Student: The target is the DUF5655 domain-containing protein from Actinomycetes, with this sequence: MSAILDGMPTRWTCPRCDREFARAGQGHTCVPGCTVEETFAGKAPWQRSVYDAVLEHLRTLGDVHEDAVKVGVFLKRDRKLAELRPRSRDVLVYLWLPSPVETARIAPASWASGPRVGHKLSLRAVSDVDDEVRGWLTAAFAVS
The starting binder, a nanobody, reads: EVQLVESGGGLVQAGGSLRLSCVASGITVETSFLAWYRQPPGNERDWVATIYKDVILYADSVKGRFTVSRDNAKNTLYLQMNSLEPEDTATYYCWDLRYTIWGQGTLVTVSS

Co-folded model of the target and the binder:
Amino acid sequence: MSAILDGMPTRWTCPRCDREFARAGQGHTCVPGCTVEETFAGKAPWQRSVYDAVLEHLRTLGDVHEDAVKVGVFLKRDRKLAELRPRSRDVLVYLWLPSPVETARIAPASWASGPRVGHKLSLRAVSDVDDEVRGWLTAAFAVS
Amino acid sequence: EVQLVESGGGLVQAGGSLRLSCVASGITVETSFLAWYRQPPGNERDWVATIYKDVILYADSVKGRFTVSRDNAKNTLYLQMNSLEPEDTATYYCWDLRYTIWGQGTLVTVSS
């Protein structure tokens, strides 16, 4: 019954995990949220630098919600645009793109389906966040 | 073979207008995810605008002044630039997501 304001979407907070989602009752892996600092605790400083470089680019495009859990950070607008997971030897990045893209650096994920296609790529240094990666981040942002 | 070829750049006075073209081959502009970027002298490339199906998005710095459109019959993407400012001086590039390719660019110079 209530239209809150000018047609803007209302985000839902899961009462179990206290994380925010686009739709009430949205299916998700219900795990506790944390801070981005906690996600990167005990990880190499270069991995945090990769995360920061990704965010720096995305923030030139607009607002992004950082939804951190212990193993990684989901980056969201109306829907998830990316997920970053610091691992022992890389920062694994998932991106949701409007069409399949396959190069030496990025490929559709095997589980990906739907109108947006999930992709994965591995970043191993801050310098890997280059024009090519920023182009993919911009595309993910544009369709999120 | 996929190619993107930009044209229409030039010298224009502040407040003026230009229309840039990007002729595509090897892809279909109607169904492709395409974007305009620009690279000011001595700077990195900045996103300008995106078009994909019915979705069109603009960078805040160009909203209300720039309009993206396409002519599917000519397989061409356009950027109409109005109320140009000296800060719009840059080489403008067309970009395709699927093949991650750029055109050669077209230089726009806006004089005060």

Tutor: Every structure and every binding effect we discuss is a computer prediction; none has been measured in the laboratory.

Student: The first step changes two residues of the binder's CDR3 loop, L97F and T100I. If both go in, is the binder expected to hold the target more firmly?

Tutor: No, far less firmly by prediction, so the starting design stays the current lead. Counting straight along the chain, Leu97 rests against the target's Pro98, Val101 and Ala139, while Thr100 hydrogen-bonds to the target's Trp136 and also touches Glu132. With Phe97 and Ile100, the model finds no placement it trusts. Ile100's side chain can't hydrogen-bond, which may contribute, but the two mutations aren't separated.

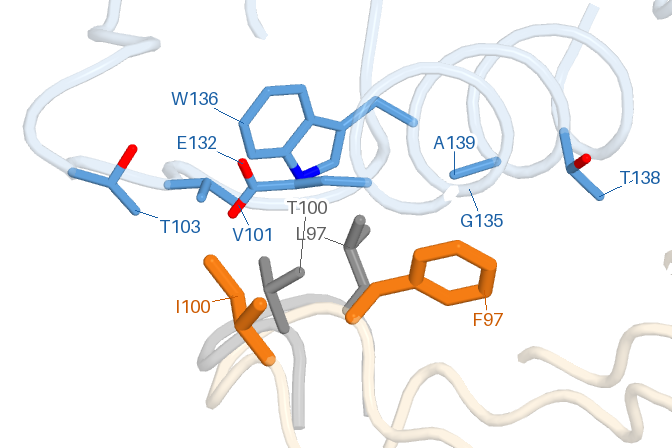
L97F and T100I, with the old side chains in gray, the new ones in orange and target residues including Val101, Glu132, Trp136 and Ala139 in blue. Dashes in these pictures mark polar contacts in a single prediction; a bond that most other predictions lack is treated as absent in the text.

Student: The next step alters the same two positions with L97A and T100S. Does this pair disrupt the binder's association with the target?

Tutor: No, association is predicted to improve, and the pair becomes the current lead. Ala97 gives up Leu97's contacts, but its backbone hydrogen-bonds to the target's Trp136. Ser100 hydrogen-bonds to the target's Glu132. The whole pose shifts, and the side chain of the binder's Tyr37 now hydrogen-bonds to the backbone of the target's Asp131. Smaller side chains may let the loop settle differently, though the credit belongs to the pair.

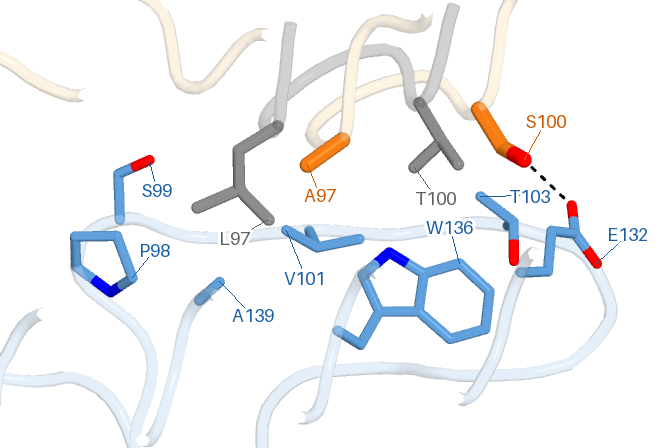
L97A and T100S, drawn with target residues including Pro98, Val101, Glu132, Trp136 and Ala139.

Student: True or false: V55S in CDR2 together with Y99S in CDR3 makes the binder a weaker binder of the target?

Tutor: True, it is predicted to become far weaker, and the current lead stays. There, Val55 sits against the target's Ala142, and Tyr99 only grazes the target's Thr103. With both serines, no reliable pose emerges. Swapping greasy valine for polar serine beside an alanine is a plausible cause, but Y99S comes along too, so the blame can't be assigned.

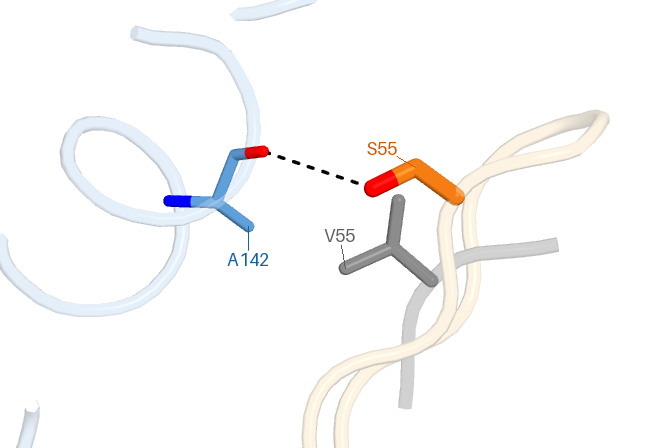
V55S, drawn with the target's Ala142.

Student: Choose one label for F33I, a single mutation in CDR1: beneficial, detrimental or neutral?

Tutor: Beneficial, by prediction, and it is carried forward. Phe33 touches the target's Thr138 and Ala139; Ile33 keeps Ala139 and trades Thr138 for Pro98. A compact, greasy side chain probably suits that nonpolar pair. Since nothing else changes, the gain belongs to this mutation.

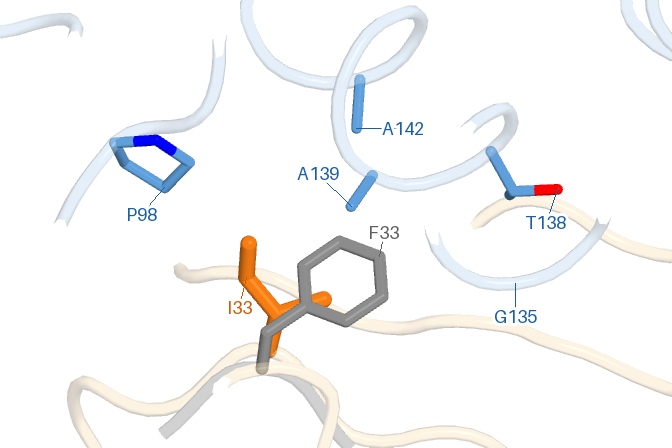
F33I, drawn with the target's Pro98, Gly135, Thr138, Ala139 and Ala142.

Student: Now A97V and R98Q, neighbors in CDR3. Can this variant out-bind the current lead?

Tutor: No, it falls far short in the predictions, so the lead is unchanged. Val97 gains contact with the target's Ala139 but loses the backbone hydrogen bond to Trp136. Arg98 only skims the target's loop from Pro100 to Thr103, and Gln98 does much the same a little further along. Losing the hydrogen bond may matter most, but this step alone can't prove it.

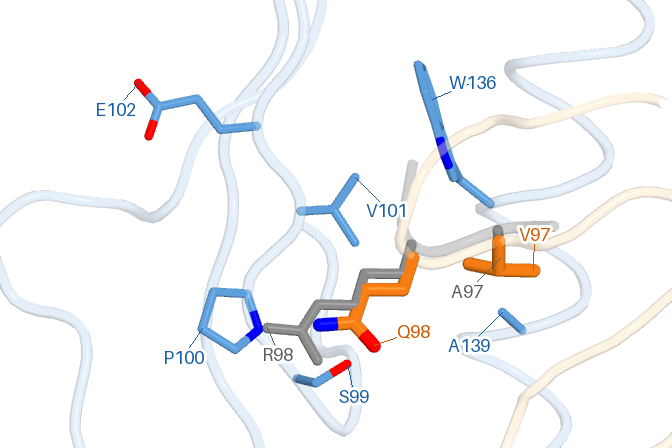
A97V and R98Q, drawn with the target's Ser99, Pro100, Val101, Glu102, Trp136 and Ala139.

Student: Next come Y52I in CDR2 and Y99P in CDR3. With both in place, is the grip on the target expected to tighten?

Tutor: No, it is predicted to loosen greatly, and the lead stays. In the lead, Tyr52 lies against the target's Pro98 and Val143, with Tyr99 near Thr103. The variant has no dependable pose, so there are no new contacts to compare, and the result remains unexplained.

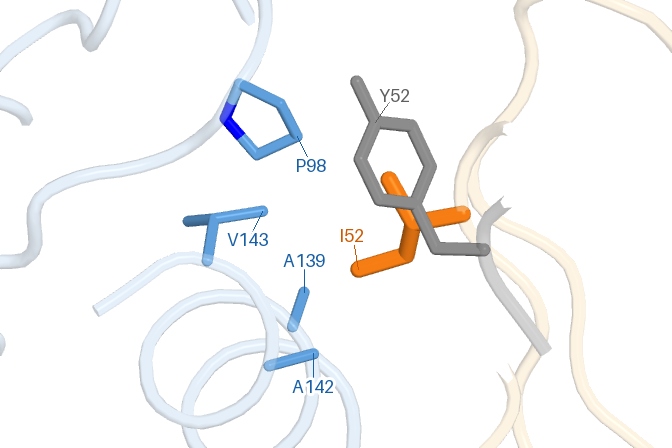
Y52I, drawn with the target's Pro98, Ala139, Ala142 and Val143.

Student: Take Y99W by itself. Does it disrupt association with the target?

Tutor: No, predicted association is about the same, so the lead is kept. Trp99 brushes the target's Glu102 as well as Thr103, while the binder's Trp47 loses a contact with the target's His57. Position 99 seems to lie at the edge, where one large aromatic ring can replace another at little cost.

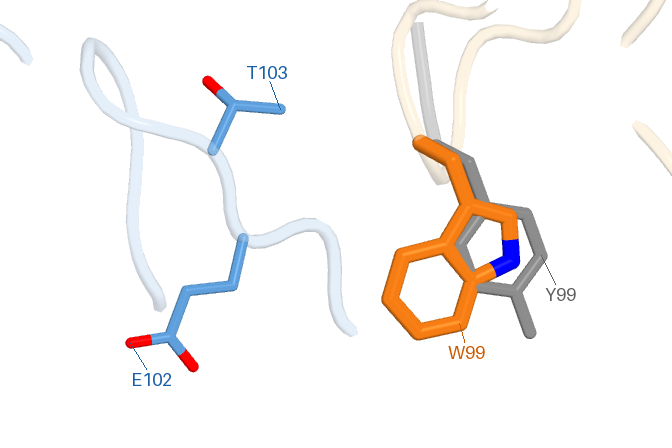
Y99W, drawn with the target's Glu102 and Thr103.

Student: True or false: T50S in CDR2, combined with Y99K, makes a weaker binder?

Tutor: True, it is predicted to be weaker, and the lead stands. Thr50 rests on the target's Thr138, whereas Ser50 hardly reaches it, perhaps because serine lacks threonine's methyl group. Lys99 comes near the target's Glu102, but that opposite charge doesn't rescue the pair. The Trp47 contact with His57 disappears here too, as it does with Y99W, where binding holds steady.

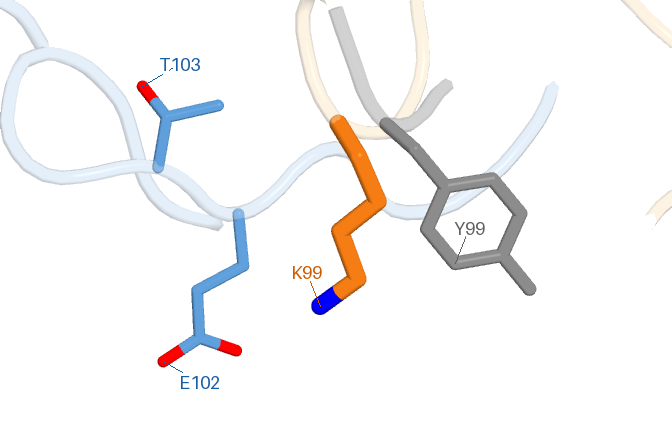
Y99K, drawn with the target's Glu102 and Thr103.

Student: Which label fits Y52V plus V55I, both in CDR2: beneficial, detrimental or neutral?

Tutor: Beneficial, again by prediction, and the pair joins the current lead. Val52 touches the target's Pro98, Ala139, Ala142 and Val143, a wider greasy patch than Tyr52 covers. Ile55 keeps Val55's contact with Ala142. The gain comes despite the loss of Tyr37's hydrogen bond to the backbone of Gly135. Small, greasy side chains appear to match this surface, but the two contributions can't be split.

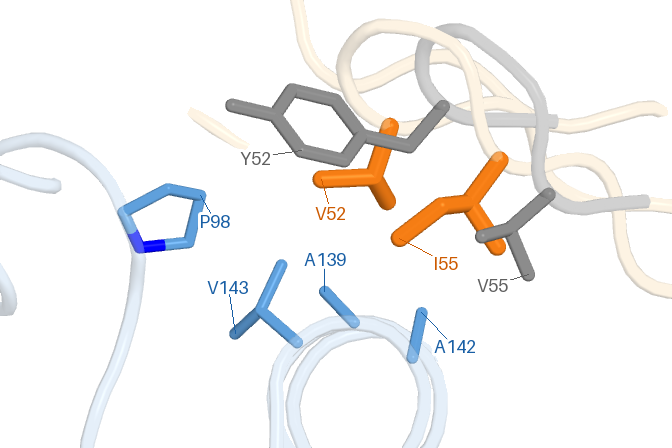
Y52V and V55I, drawn with the target's Pro98, Ala139, Ala142 and Val143.

Student: Can a variant with T50Y and S100L out-bind that lead?

Tutor: No, it is predicted to fall far behind, so the lead remains. Thr50 sits against the target's Thr138, and Ser100 hydrogen-bonds to the target's Glu132. The variant yields no trustworthy pose. Leucine's side chain can't replace that hydrogen bond, and tyrosine is much bulkier than threonine; either could be responsible.

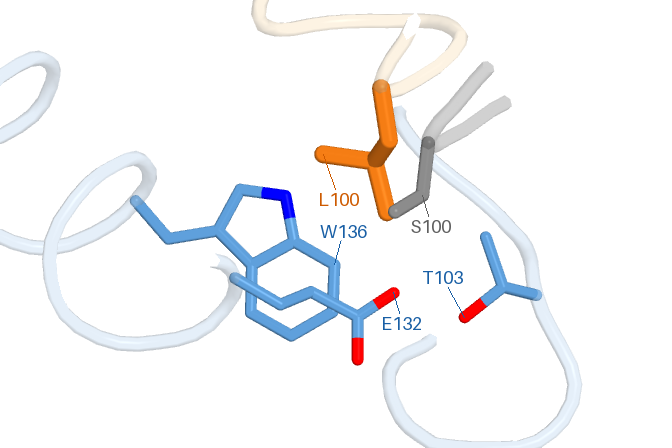
S100L, drawn with the target's Thr103, Glu132 and Trp136.

Student: This step has A97V alone. Should we expect a firmer hold?

Tutor: No, a far weaker one is predicted, and the lead is unchanged. Here the backbone hydrogen bond to the target's Trp136 survives, and Val97 even touches that tryptophan. But the binder's Trp95 leaves Trp136 for Glu132, Tyr37 loses its packing against Asp131, and Arg98 loses its backbone pairing with Glu102. The extra bulk probably disturbs its neighbors. As a single mutation, it shows that valine at 97 is costly in itself.

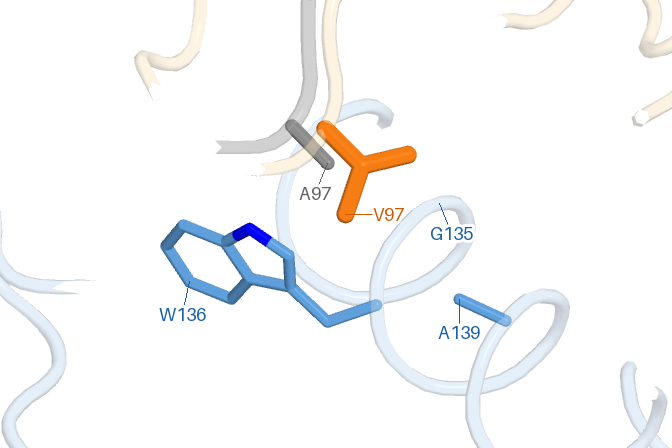
A97V, drawn with the target's Gly135, Trp136 and Ala139.

Student: Do V52T and A97L together disrupt the association?

Tutor: Yes, severely, according to the predictions, and the lead stays. Thr52 loses most of Val52's greasy contacts, only grazing the target's Ala142. Leu97 reaches the target's Val101 and Trp136 but forfeits the backbone hydrogen bond. Arg45 of the binder gains contact with the target's Asp131, without making up the difference. Polarity at 52 and bulk at 97 may both hurt; their shares are unknown.

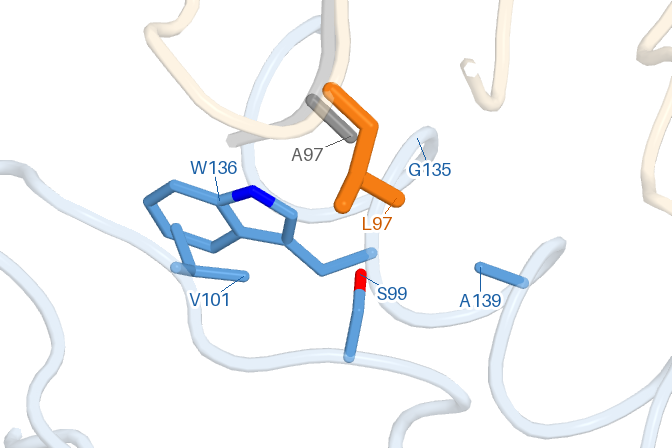
A97L, drawn with the target's Ser99, Val101, Gly135, Trp136 and Ala139.

Student: True or false: L57Y in CDR2 with R98A in CDR3 weakens the binder?

Tutor: True, it is predicted to be weaker, so the lead holds. Tyr57 spreads over the target's Leu61, Thr138, Phe141 and Ala142, where Leu57 touches only Ala142. Yet Trp47 loses Thr138, and Val52 loses Pro98 and Val143. Ala98 keeps the backbone pairing with Glu102 but, being uncharged, drops Arg98's salt bridge. The large ring may displace its neighbors, though the lost charge could also count.

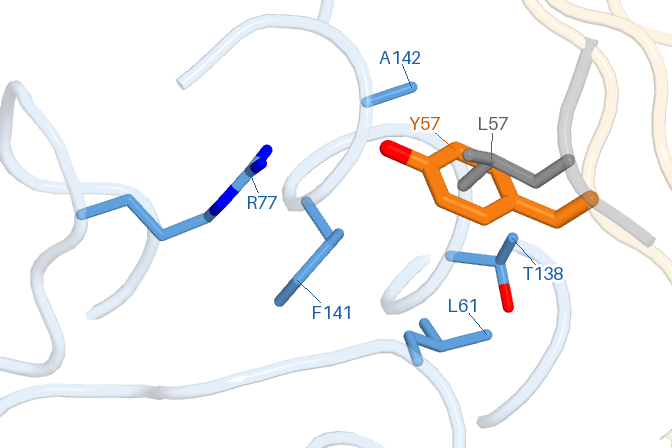
L57Y, drawn with the target's Leu61, Arg77, Thr138, Phe141 and Ala142.

Student: How would you label R98N with Y99P: beneficial, detrimental or neutral?

Tutor: Neutral: predicted binding is about the same, and the lead is kept. Asn98 loses the salt bridge to the target's Glu102, but its side chain hydrogen-bonds to the backbone of Pro100 and Glu102, and it touches Val101. That polar substitution may offset the lost charge. Pro99 stays near Thr103.

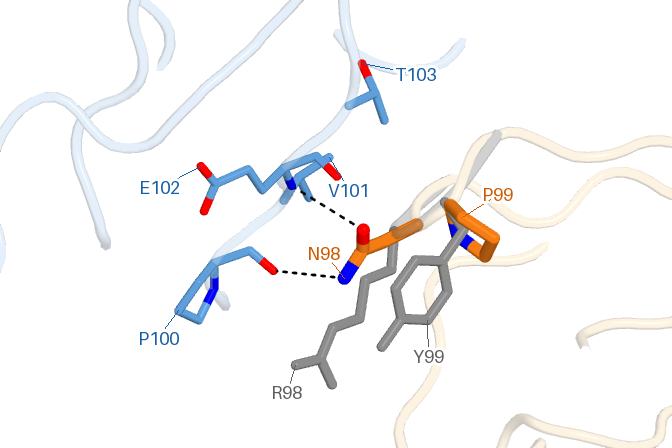
R98N and Y99P, drawn with the target's Pro100, Val101, Glu102 and Thr103.

Student: Can A97L with S100N, both in CDR3, beat the lead?

Tutor: No, it is predicted to be far weaker, and the lead stays. Asn100 preserves the hydrogen bond to the target's Glu132, so that contact doesn't explain the drop. Leu97 again loses the backbone hydrogen bond to Trp136, while Tyr37 lets go of Asp131 and Trp95 of Trp136. Bulk at 97 is the likelier culprit, though S100N isn't tested alone.

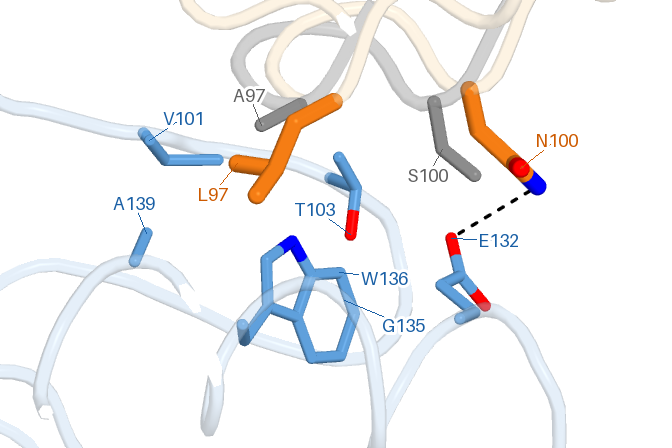
A97L and S100N, drawn with target residues including Val101, Glu132, Gly135, Trp136 and Ala139.

Student: And L57M with R98K: is a tighter hold expected?

Tutor: No, about the same hold is predicted, so the lead doesn't change. Met57 still touches the target's Ala142 and adds Leu61 and Phe141. Lys98 keeps the backbone pairing with Glu102 but not the salt bridge. One greasy side chain replaces another at 57, which may be why little changes.

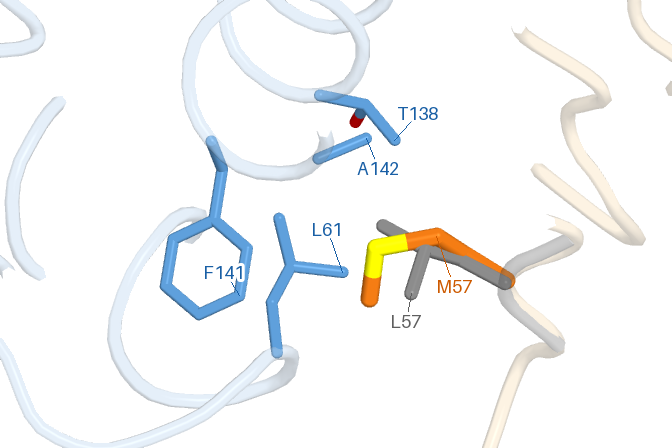
L57M, drawn with the target's Leu61, Thr138, Phe141 and Ala142.

Student: So which design finishes as the overall best?

Tutor: The one carrying F33I, Y52V, V55I, L97A and T100S, predicted to bind far better than the start: EVQLVESGGGLVQAGGSLRLSCVASGITVETSILAWYRQPPGNERDWVATIVKDIILYADSVKGRFTVSRDNAKNTLYLQMNSLEPEDTATYYCWDARYSIWGQGTLVTVSS

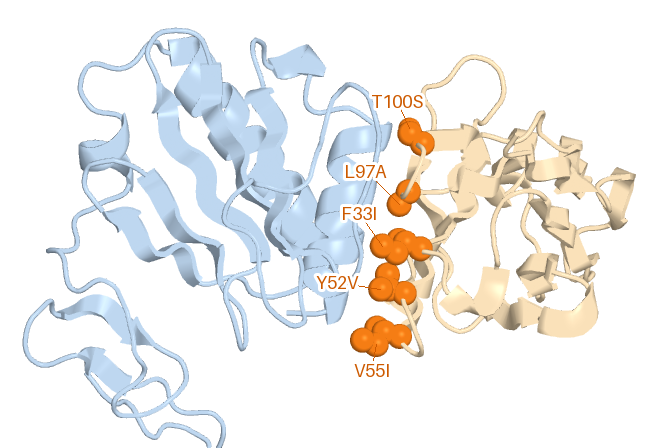
The whole final complex, with the target in pale blue, the binder in pale orange and the side chains that differ from the start as orange spheres.

Student: What does this target want from a binder, then?

Tutor: The predictions favor small or medium greasy side chains against the patch formed by the target's Pro98, Ala139, Ala142 and Val143. Ile33 has the clearest support; Val52 and Ile55 are favored as a pair. Polar replacements at 52 and 55 appear only in losing combinations, so caution there is sensible but unproven. At 57, leucine or methionine looks suitable, and tyrosine doubtful.

Position 97 calls for alanine: valine alone is costly, and every variant with something larger there falls far behind. At 100, a small side chain that hydrogen-bonds to Glu132 looks best, while greasy replacements appear only in failures. Threonine at 50 seems worth keeping. The binder's Tyr37, Arg45 and Trp102 all meet the target's Asp131, and Trp47 and Trp95 add aromatic contacts, but none of these five is tested by mutation.

The edge is more forgiving. Position 99 accepts tryptophan, and proline when paired with R98N. At 98, the salt bridge to Glu102 looks helpful but not essential, since asparagine and lysine hold level in their pairs. Above all, the predictions advise against adding bulk merely to gain contacts: at 97, and perhaps at 57, new contacts come at the expense of neighboring ones.